The starting design was an antibody Fv against a bacterial two-component response regulator. It sat with its CDRs over one surface loop of the target and the C-terminal tail.

Target: MSSRVVLLVEDNERNLKLARDVLEYAGFTVLVATTGEEAVATAQSSAPDVILMDLQLPGIDGHAALSLLRADSSTWHIPVVALTAFAMAQDRDRALAAGFDGYLEKPISVRSFPDQVRAHLRTEDPR

Starting Fv: VH: QVQLQESGGGLVNLGGSMTLSCVASGFTFEDFSFSWVRQTPEKTLELVAAITPGSDRTYYPDTLKGRVTISRDNAKKTLYLQMSSLNFEDTALYYCARLRHRHWYYDYWGQGTTVTVSS VL: DIELTQSPPSLPVSLGDQVSISCRSSQSLQLSRGNNVLHWYLQKPGQSPKLVIYKISDRASGVPDRFSGSGSGTDFTLKISRVAAEDLGLYFCSQGWAVPLTFGSGTKLEIK

In silico complex, binder last:
Amino acid sequence: MSSRVVLLVEDNERNLKLARDVLEYAGFTVLVATTGEEAVATAQSSAPDVILMDLQLPGIDGHAALSLLRADSSTWHIPVVALTAFAMAQDRDRALAAGFDGYLEKPISVRSFPDQVRAHLRTEDPR
Amino acid sequence: QVQLQESGGGLVNLGGSMTLSCVASGFTFEDFSFSWVRQTPEKTLELVAAITPGSDRTYYPDTLKGRVTISRDNAKKTLYLQMSSLNFEDTALYYCARLRHRHWYYDYWGQGTTVTVSS
Amino acid sequence: DIELTQSPPSLPVSLGDQVSISCRSSQSLQLSRGNNVLHWYLQKPGQSPKLVIYKISDRASGVPDRFSGSGSGTDFTLKISRVAAEDLGLYFCSQGWAVPLTFGSGTKLEIK
């Protein structure tokens, strides 16, 4: 039984550890990136089932990383969920309009975070 | 045997609207991505829209955004294309095609349905 | 969008000829990511397109071995070693490397 793979994109060490620990305890395999460039490269090489993307990253930001993922046929289909500490309605609406598949506020809820992530998993087409 | 059958084409007035349908059989429709692809009178092929199995992701060319919508009903094994604000450049033979999204190719195509925009 | 330019636009042949059809992309279709993303379709007269070659060189189901594909970077080729009557029609290349998927300008294979 294979676990689902989450690419967690977060540059804050404490937030990263918390999110990773919660997801690993819930049975996910977690890949980590700390910059937008690393996120794009890791998604291209590892084809995760879902990407959790901090909007504010060193290097290219989360919106720019999303644009690159959507332009590449190998990653176009992968769900990308925005993570941010800023939950203004305008920011959420902009993220969804930009093509993020979801929006989660930080700090994550230990209790609900794994199920929030599961809700974005997709079936891949047959090979 | 895999079958894709388009319908809903015909003559439509400039600025009008229409909905195309594509009924699928012979495979597990809900597992696959699909596209609408059109062929102009000059025989040029163009991607019109694409949709994932769960309808969670769609693609539209920038020139068509805002006036076309792809959708699917997995229970009815049917793909749809809604078009509005039709202009003469939309005159074409419209195909539904089964998209293999890992490498973005079409392994099966329907017979097509013709849309003709007139004044 | 990536433009694909095919040459020649029309290719008159005799049955039994060996022919080559060229597809050139406006950008390199880099293979370093492991994505083989250039494909070929045949549209026979009065029919819809049908997949012939996918992932540069893989033949689709039911396609005879007289068809072969090759290429890399910006330059791709479809070869037919002995043209048969059922091979006549309009050939399109297509790229799946970048979104959106685009099609080549077309090459019509027809009898002299």
């Amino acid at each position: 039984m294979s676990s689902r793979v989450v690419l967690l994109v977060e540059d804050n060490e404490r937030n990263l550890k918390l999110a990773r620990d919660v997801l690993e305890y819930a049975g996910f395999t977690v890949l980590v990136a700390t910059t937008g460039e690393e996120a794009v490269a890791t998604a291209q090489s590892s084809a995760p089932d879902v990407i959790l993307m901090d909007l504010q990253l060193p290097g290219i930001d989360g919106h720019a990383a999303l644009s690159l993922l959507r332009a590449d046929s190998s990653t176009w289909h992968i769900p990308v969920v925005a993570l941010t500490a800023f939950a203004m309605a305008q920011d959420r609406d902009r993220a969804l309009a930009a093509g993020f598949d979801g929006y989660l506020e930080k700090p994550i809820s230990v209790r609900s975070f794994p199920d929030q992530v599961r809700a974005h998993l997709r079936t891949e087409d047959p090979r | 045997q895999v079958q894709l059958q388009e319908s809903g084409g015909g003559l439509v007035n400039l600025g009008g609207s229409m909905t195309l349908s594509c009924v699928a059989s012979g495979f597990t429709f809900e597992d696959f991505s699909f596209s609408w692809v059109r062929q102009t009178p000059e025989k040029t092929l163009e991607l019109v829209a694409a949709i994932t199995p769960g309808s969670d992701r769609t693609y539209y060319p920038d020139t068509l955004k805002g006036r076309v919508t792809i959708s699917r009903d997995n229970a009815k094994k049917t793909l749809y294309l809604q078009m509005s604000s039709l202009n003469f450049e939309d005159t074409a033979l419209y195909y539904c095609a089964r998209l293999r999204h890992r490498h973005w190719y079409y392994d099966y195509w329907g017979q097509g349905t013709t849309v003709t925009v007139s004044s | 969008d990536i433009e694909l330019t095919q040459s020649p636009p029309s290719l008159p042949v005799s049955l039994g000829d060996q022919v080559s059809i060229s597809c050139r992309s406006s950008q390199s279709l880099q293979l370093s990511r492991g994505n083989n993303v250039l494909h070929w379709y045949l549209q026979k007269p009065g029919q819809s397109p049908k997949l012939v070659i996918y992932k540069i060189s893989d033949r689709a189901s039911g396609v005879p071995d007289r068809f072969s594909g090759s290429g890399s970077g910006t330059d791709f080729t479809l070869k037919i070693s002995r043209v048969a009557a059922e091979d006549l029609g309009l050939y399109f290349c297509s790229q799946g490397w970048a979104v959106p998927l685009t099609f080549g300008s077309g090459t019509k294979l027809e009898i002299k």

Nothing here was measured, and all structures and binding effects are computational predictions. Numbering runs sequentially along each chain. Binder residues are marked VH or VL, and unmarked ones belong to the target.

CDR-L3 lay along A71 and S73, while VL R33 paired with D72. W76 was surrounded by VH T52, R57, Y59 and W104 and by VL V99. VH D56 and R57 formed salt bridges with R122 and D101, respectively, and CDR-H1 and CDR-H3 met the tail between D125 and R127. Each variant was made from, and compared with, the best design so far, the incumbent.

The likely effect of W to L at VL position 97, together with V to Y at VL position 99, was that predicted binding got much weaker. VL W97 had hydrogen-bonded to S73 through its backbone, and VL V99 had bonded to the backbone of A71 while nestling against A71, S73 and W76. The variant had no reliable pose. Tyrosine may be too large for the valine's niche, though neither mutation was tested alone.

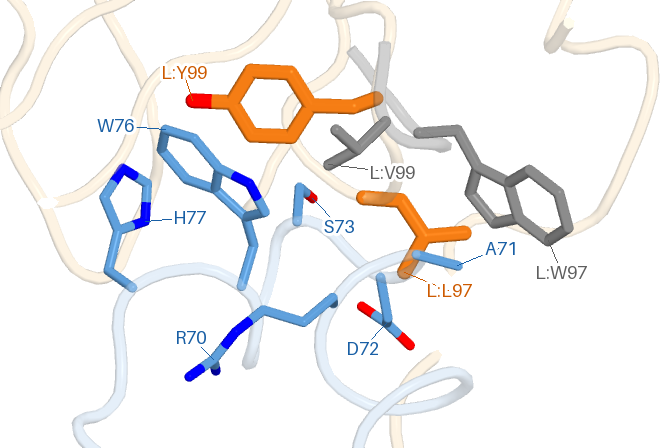
VL V99Y and W97L near A71, S73 and W76, with old side chains gray, new ones orange and target residues blue. In every panel, a dashed line is a polar contact in that particular model; the text counts only contacts that most of the models share.

D to Y at VH position 56 with R to K at VH position 57 was predicted to be affinity-neutral. The tyrosine still lay against R122 but gave up the salt bridge. The lysine kept the arginine's pairing with D101 and its packing on R70 and W76, losing the hydrogen bond to the W76 backbone. A long, positive side chain of either kind seemed to serve. The incumbent stayed.

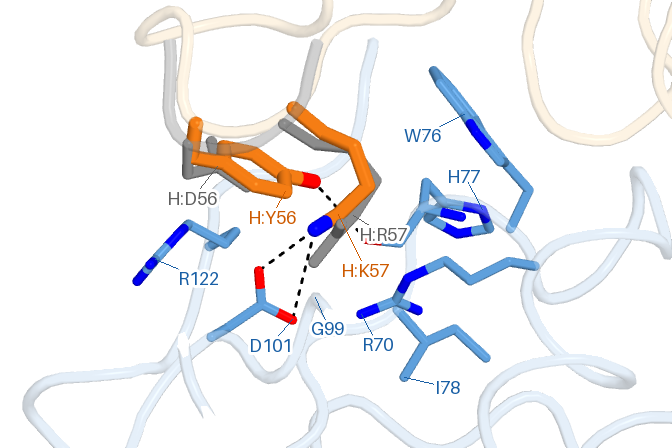
VH R57K and D56Y with R70, W76, D101 and R122.

Next came T to I at VH position 58 and R to N at VH position 100, and modelled binding was on par with the incumbent's. VH position 58 only grazed W76 either way. The asparagine lost the arginine's salt bridge to D125 and its bonds to the P126 and R127 backbone, and VH H101 lost a hydrogen bond to D125. Those links may have been worth little, as is common for exposed polar contacts. Neither mutation was kept.

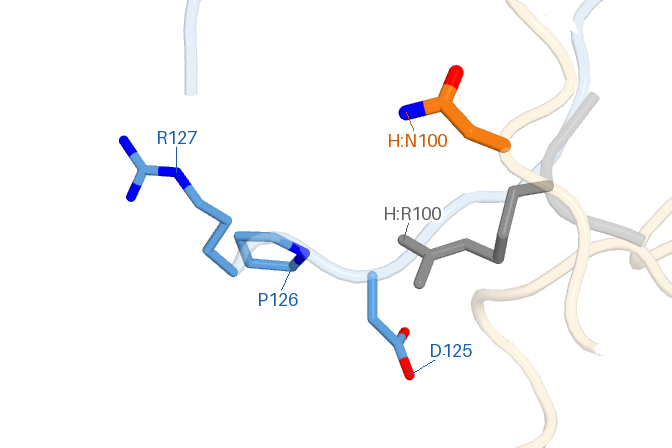
VH R100N beside D125, P126 and R127.

The model suggested that R to S at VH position 57, plus R to E at VH position 102, greatly hindered recognition. No dependable pose emerged. Glutamate should have relieved the like-charge proximity of VH R102 and R127, but serine cannot reach D101 or cover W76 as arginine and lysine did. That makes the serine the likelier cause, without proving it.

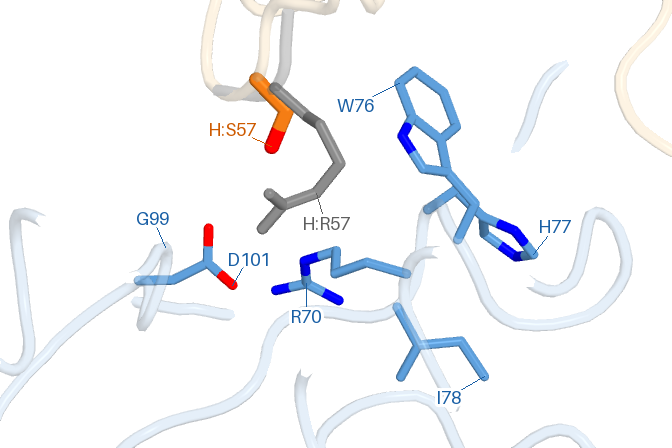
VH R57S near R70, W76 and D101, with the variant laid onto the earlier pose.

With W to S at VH position 104 alone, predicted binding worsened sharply. The tryptophan had packed against S73 and W76, and without it the complex could not be placed with confidence. Its broad ring probably supplied buried surface that a serine cannot replace.

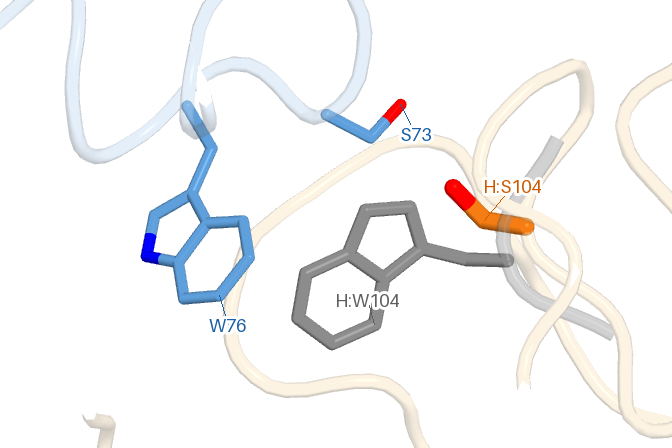
VH W104S near S73 and W76, with the variant laid onto the earlier pose.

The effect of P to N at VH position 53, G to S at VL position 96 and W to M at VL position 97 was that predicted binding got weaker. VH P53 had made no lasting contact, while both VL residues had held S73 through their backbones. Again the pose was uncertain. Replacing a glycine or proline can reshape a loop, but the contacts did not single out a cause.

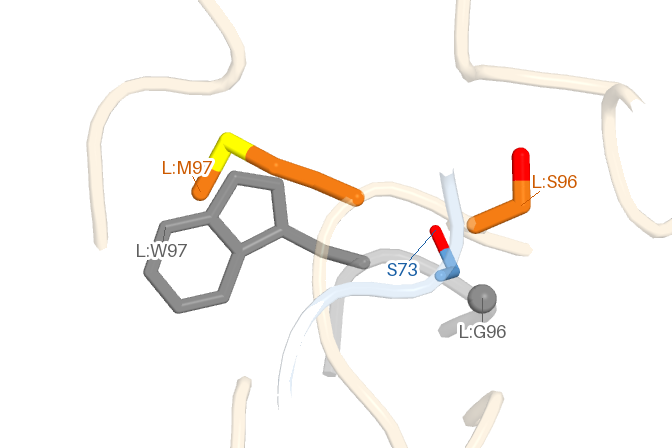
VL W97M and G96S beside S73.

L to R at VL position 31 with W to L at VL position 97 was computed to enhance affinity, and became the incumbent. Where VL L31 had made no steady contact, the arginine formed a salt bridge with D72 and hydrogen bonds to S73 and S74, a plausible source of the gain. VL L97 kept the backbone bonds to S73, so the tryptophan ring appeared dispensable, which points to VL Y99 as the first variant's problem. VH D31 and F32 also moved from P126 onto R127.

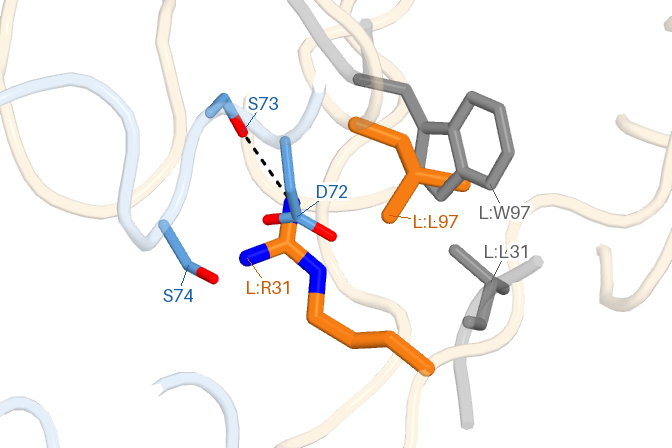
VL W97L and L31R with D72, S73 and S74.

For R to N at VL position 33, modelled binding was stronger than the incumbent's, and the mutation was carried forward. With VL R31 now pairing with D72, VL R33 had merely rested on S45. The asparagine made no regular contact, and VH R57 lost its packing on R70. The contacts did not explain the gain, although shedding a spare positive charge near VL R31 might have helped.

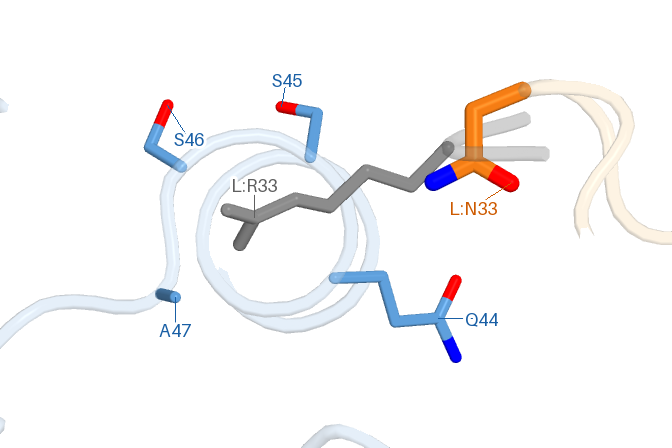
VL R33N near Q44 and S45.

The model suggested that E to S at VH position 30, S to D at VH position 33 and T to S at VH position 52 together enhanced recognition, and all were adopted. VH S33 had only brushed P126, whereas the aspartate packed against H77 and hydrogen-bonded to it. VH position 30 stayed out of contact, VH S52 eased off W76, and VH R57 regained R70. A carboxylate suits a histidine partner, so VH D33 is the natural explanation, but it was not isolated.

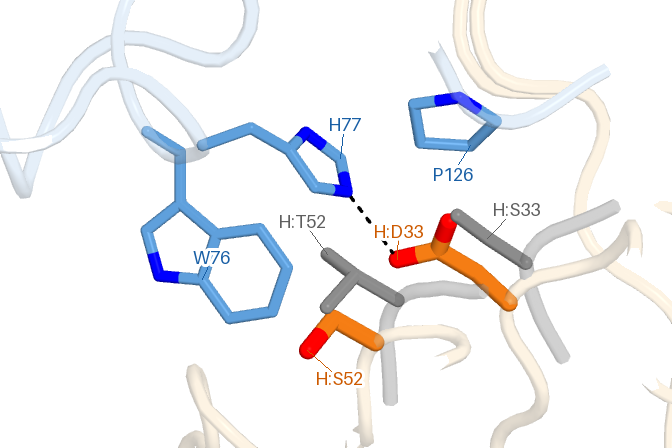
VH S33D and T52S with W76, H77 and P126.

With W to S at VH position 104, S to L at VL position 32 and A to S at VL position 98, computed binding fell steeply. The pose shifted. VH S104 hydrogen-bonded to S73 and S74 but lacked the tryptophan's packing on S73 and W76, and VH D31 let go of R127. The previously idle VL position 32 reached V40, A41 and Q44, while VL position 98 still just skimmed A71. As with VH S104 alone, the missing ring was probably costly.

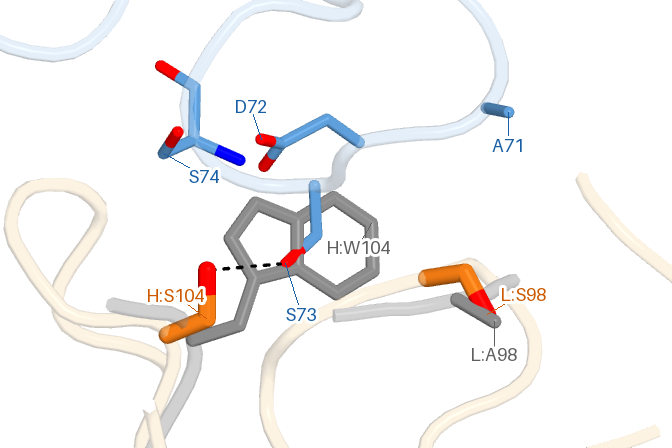
VH W104S and VL A98S near A71, S73 and S74, with the old binder laid onto the new pose.

The likely effect of H to F at VH position 101 was that predicted binding got far weaker. The histidine had packed on H77, P126 and R127 and shared a backbone hydrogen bond with R127. Phenylalanine still touched H77 and R127 but lost that bond and P126, and VH D31 lost its hold on R127, salt bridge included. The larger, nonpolar ring seemed to unseat the tail.

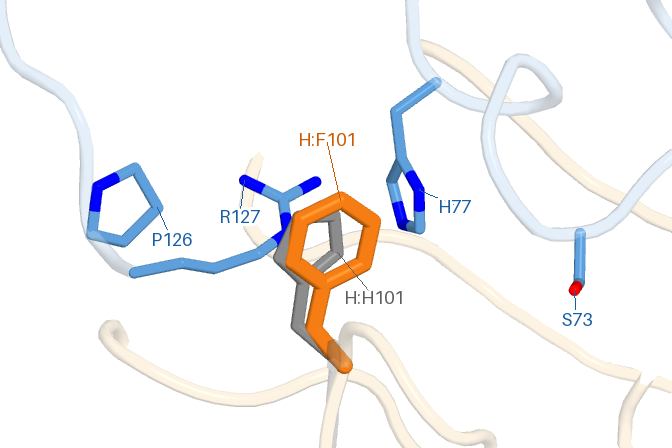
VH H101F with H77, P126 and R127.

Combining S to N at VH position 55, H to F at VH position 101 and S to L at VL position 32 was predicted to reduce affinity greatly. Neither VH position 55 nor VL position 32 held the target before or after. VH F101 lay against H77 and D125 instead of reaching R127, and VH D31 again lost R127, much as with the phenylalanine alone.

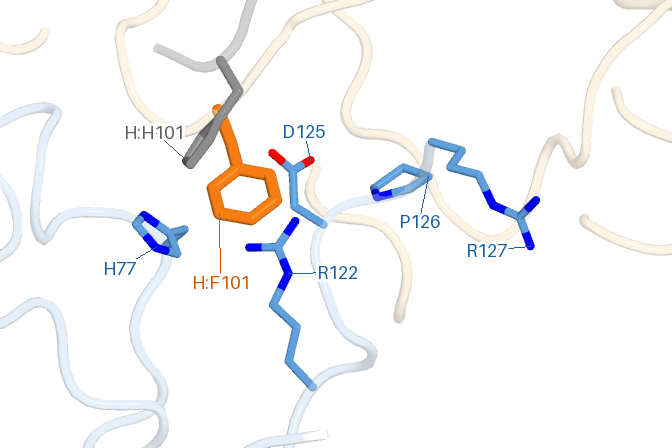
VH H101F with H77, D125 and R127.

For S to N at VH position 55 by itself, modelled binding was weaker than the incumbent's. Neither side chain made sustained contact. VH S52 gained packing on W76 and VL V99 lost it on S73, small changes that left the result unexplained.

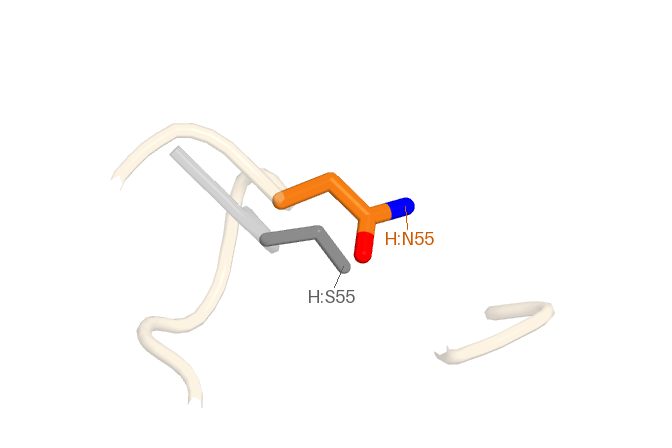
VH S55N, with no target residue close enough to draw.

The model suggested that P to H at VH position 53, H to F at VH position 101 and S to L at VL position 32 severely hindered recognition. VH H53 traded the proline's packing on P126 for packing and a hydrogen bond with R122, and VL L32 came only into glancing contact with A41 and Q44. VH F101 retained just H77, and VH D31 once more released R127, the pattern in every variant with this phenylalanine.

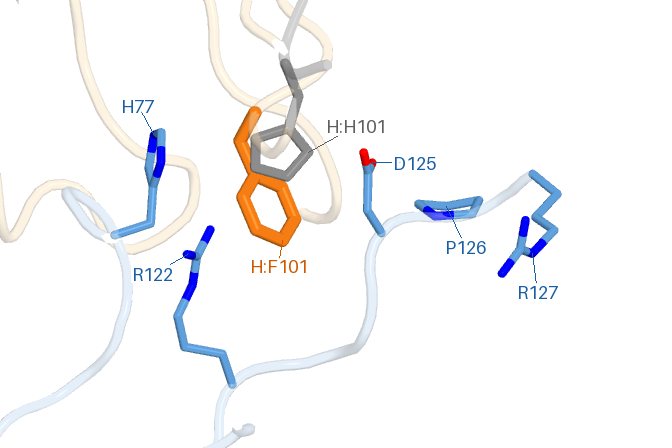
VH H101F with H77, P126 and R127.

The best design therefore carried VH E30S, S33D and T52S with VL L31R, R33N and W97L. It had a confidently modelled interface and was predicted to bind far better than the start.

Final Fv: VH: QVQLQESGGGLVNLGGSMTLSCVASGFTFSDFDFSWVRQTPEKTLELVAAISPGSDRTYYPDTLKGRVTISRDNAKKTLYLQMSSLNFEDTALYYCARLRHRHWYYDYWGQGTTVTVSS VL: DIELTQSPPSLPVSLGDQVSISCRSSQSLQRSNGNNVLHWYLQKPGQSPKLVIYKISDRASGVPDRFSGSGSGTDFTLKISRVAAEDLGLYFCSQGLAVPLTFGSGTKLEIK

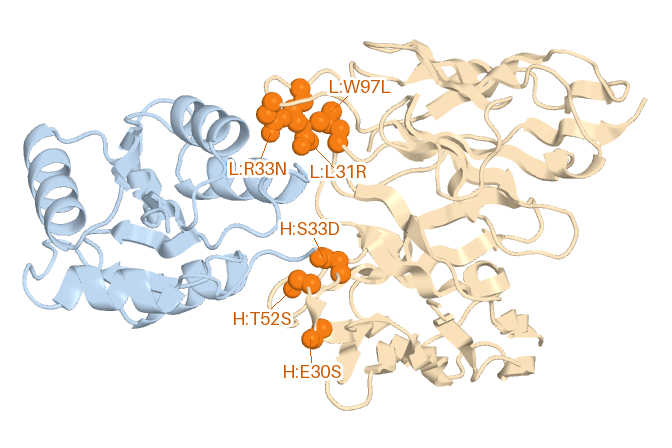
The whole final complex, with the target pale blue, the binder pale orange and side chains that differ from the start as orange spheres.

For this target, the predictions favor a binder that grips the A71 to H77 stretch and also holds the tail. Around W76 they favor tryptophan at VH 104, a compact hydrophobic residue at VL 99, and arginine or lysine at VH 57 reaching D101. The polar loop residues suit arginine at VL 31 for D72, aspartate at VH 33 for H77, and a CDR-L3 backbone positioned to bond with S73, for which leucine at VL 97 sufficed. The tail appears best held by histidine at VH 101 alongside VH D31 and F32. The predictions argue against serine at VH 104, phenylalanine at VH 101, asparagine at VH 55 and keeping arginine at VL 33 alongside VL R31, and more tentatively against shortening VH 57 or enlarging VL 99.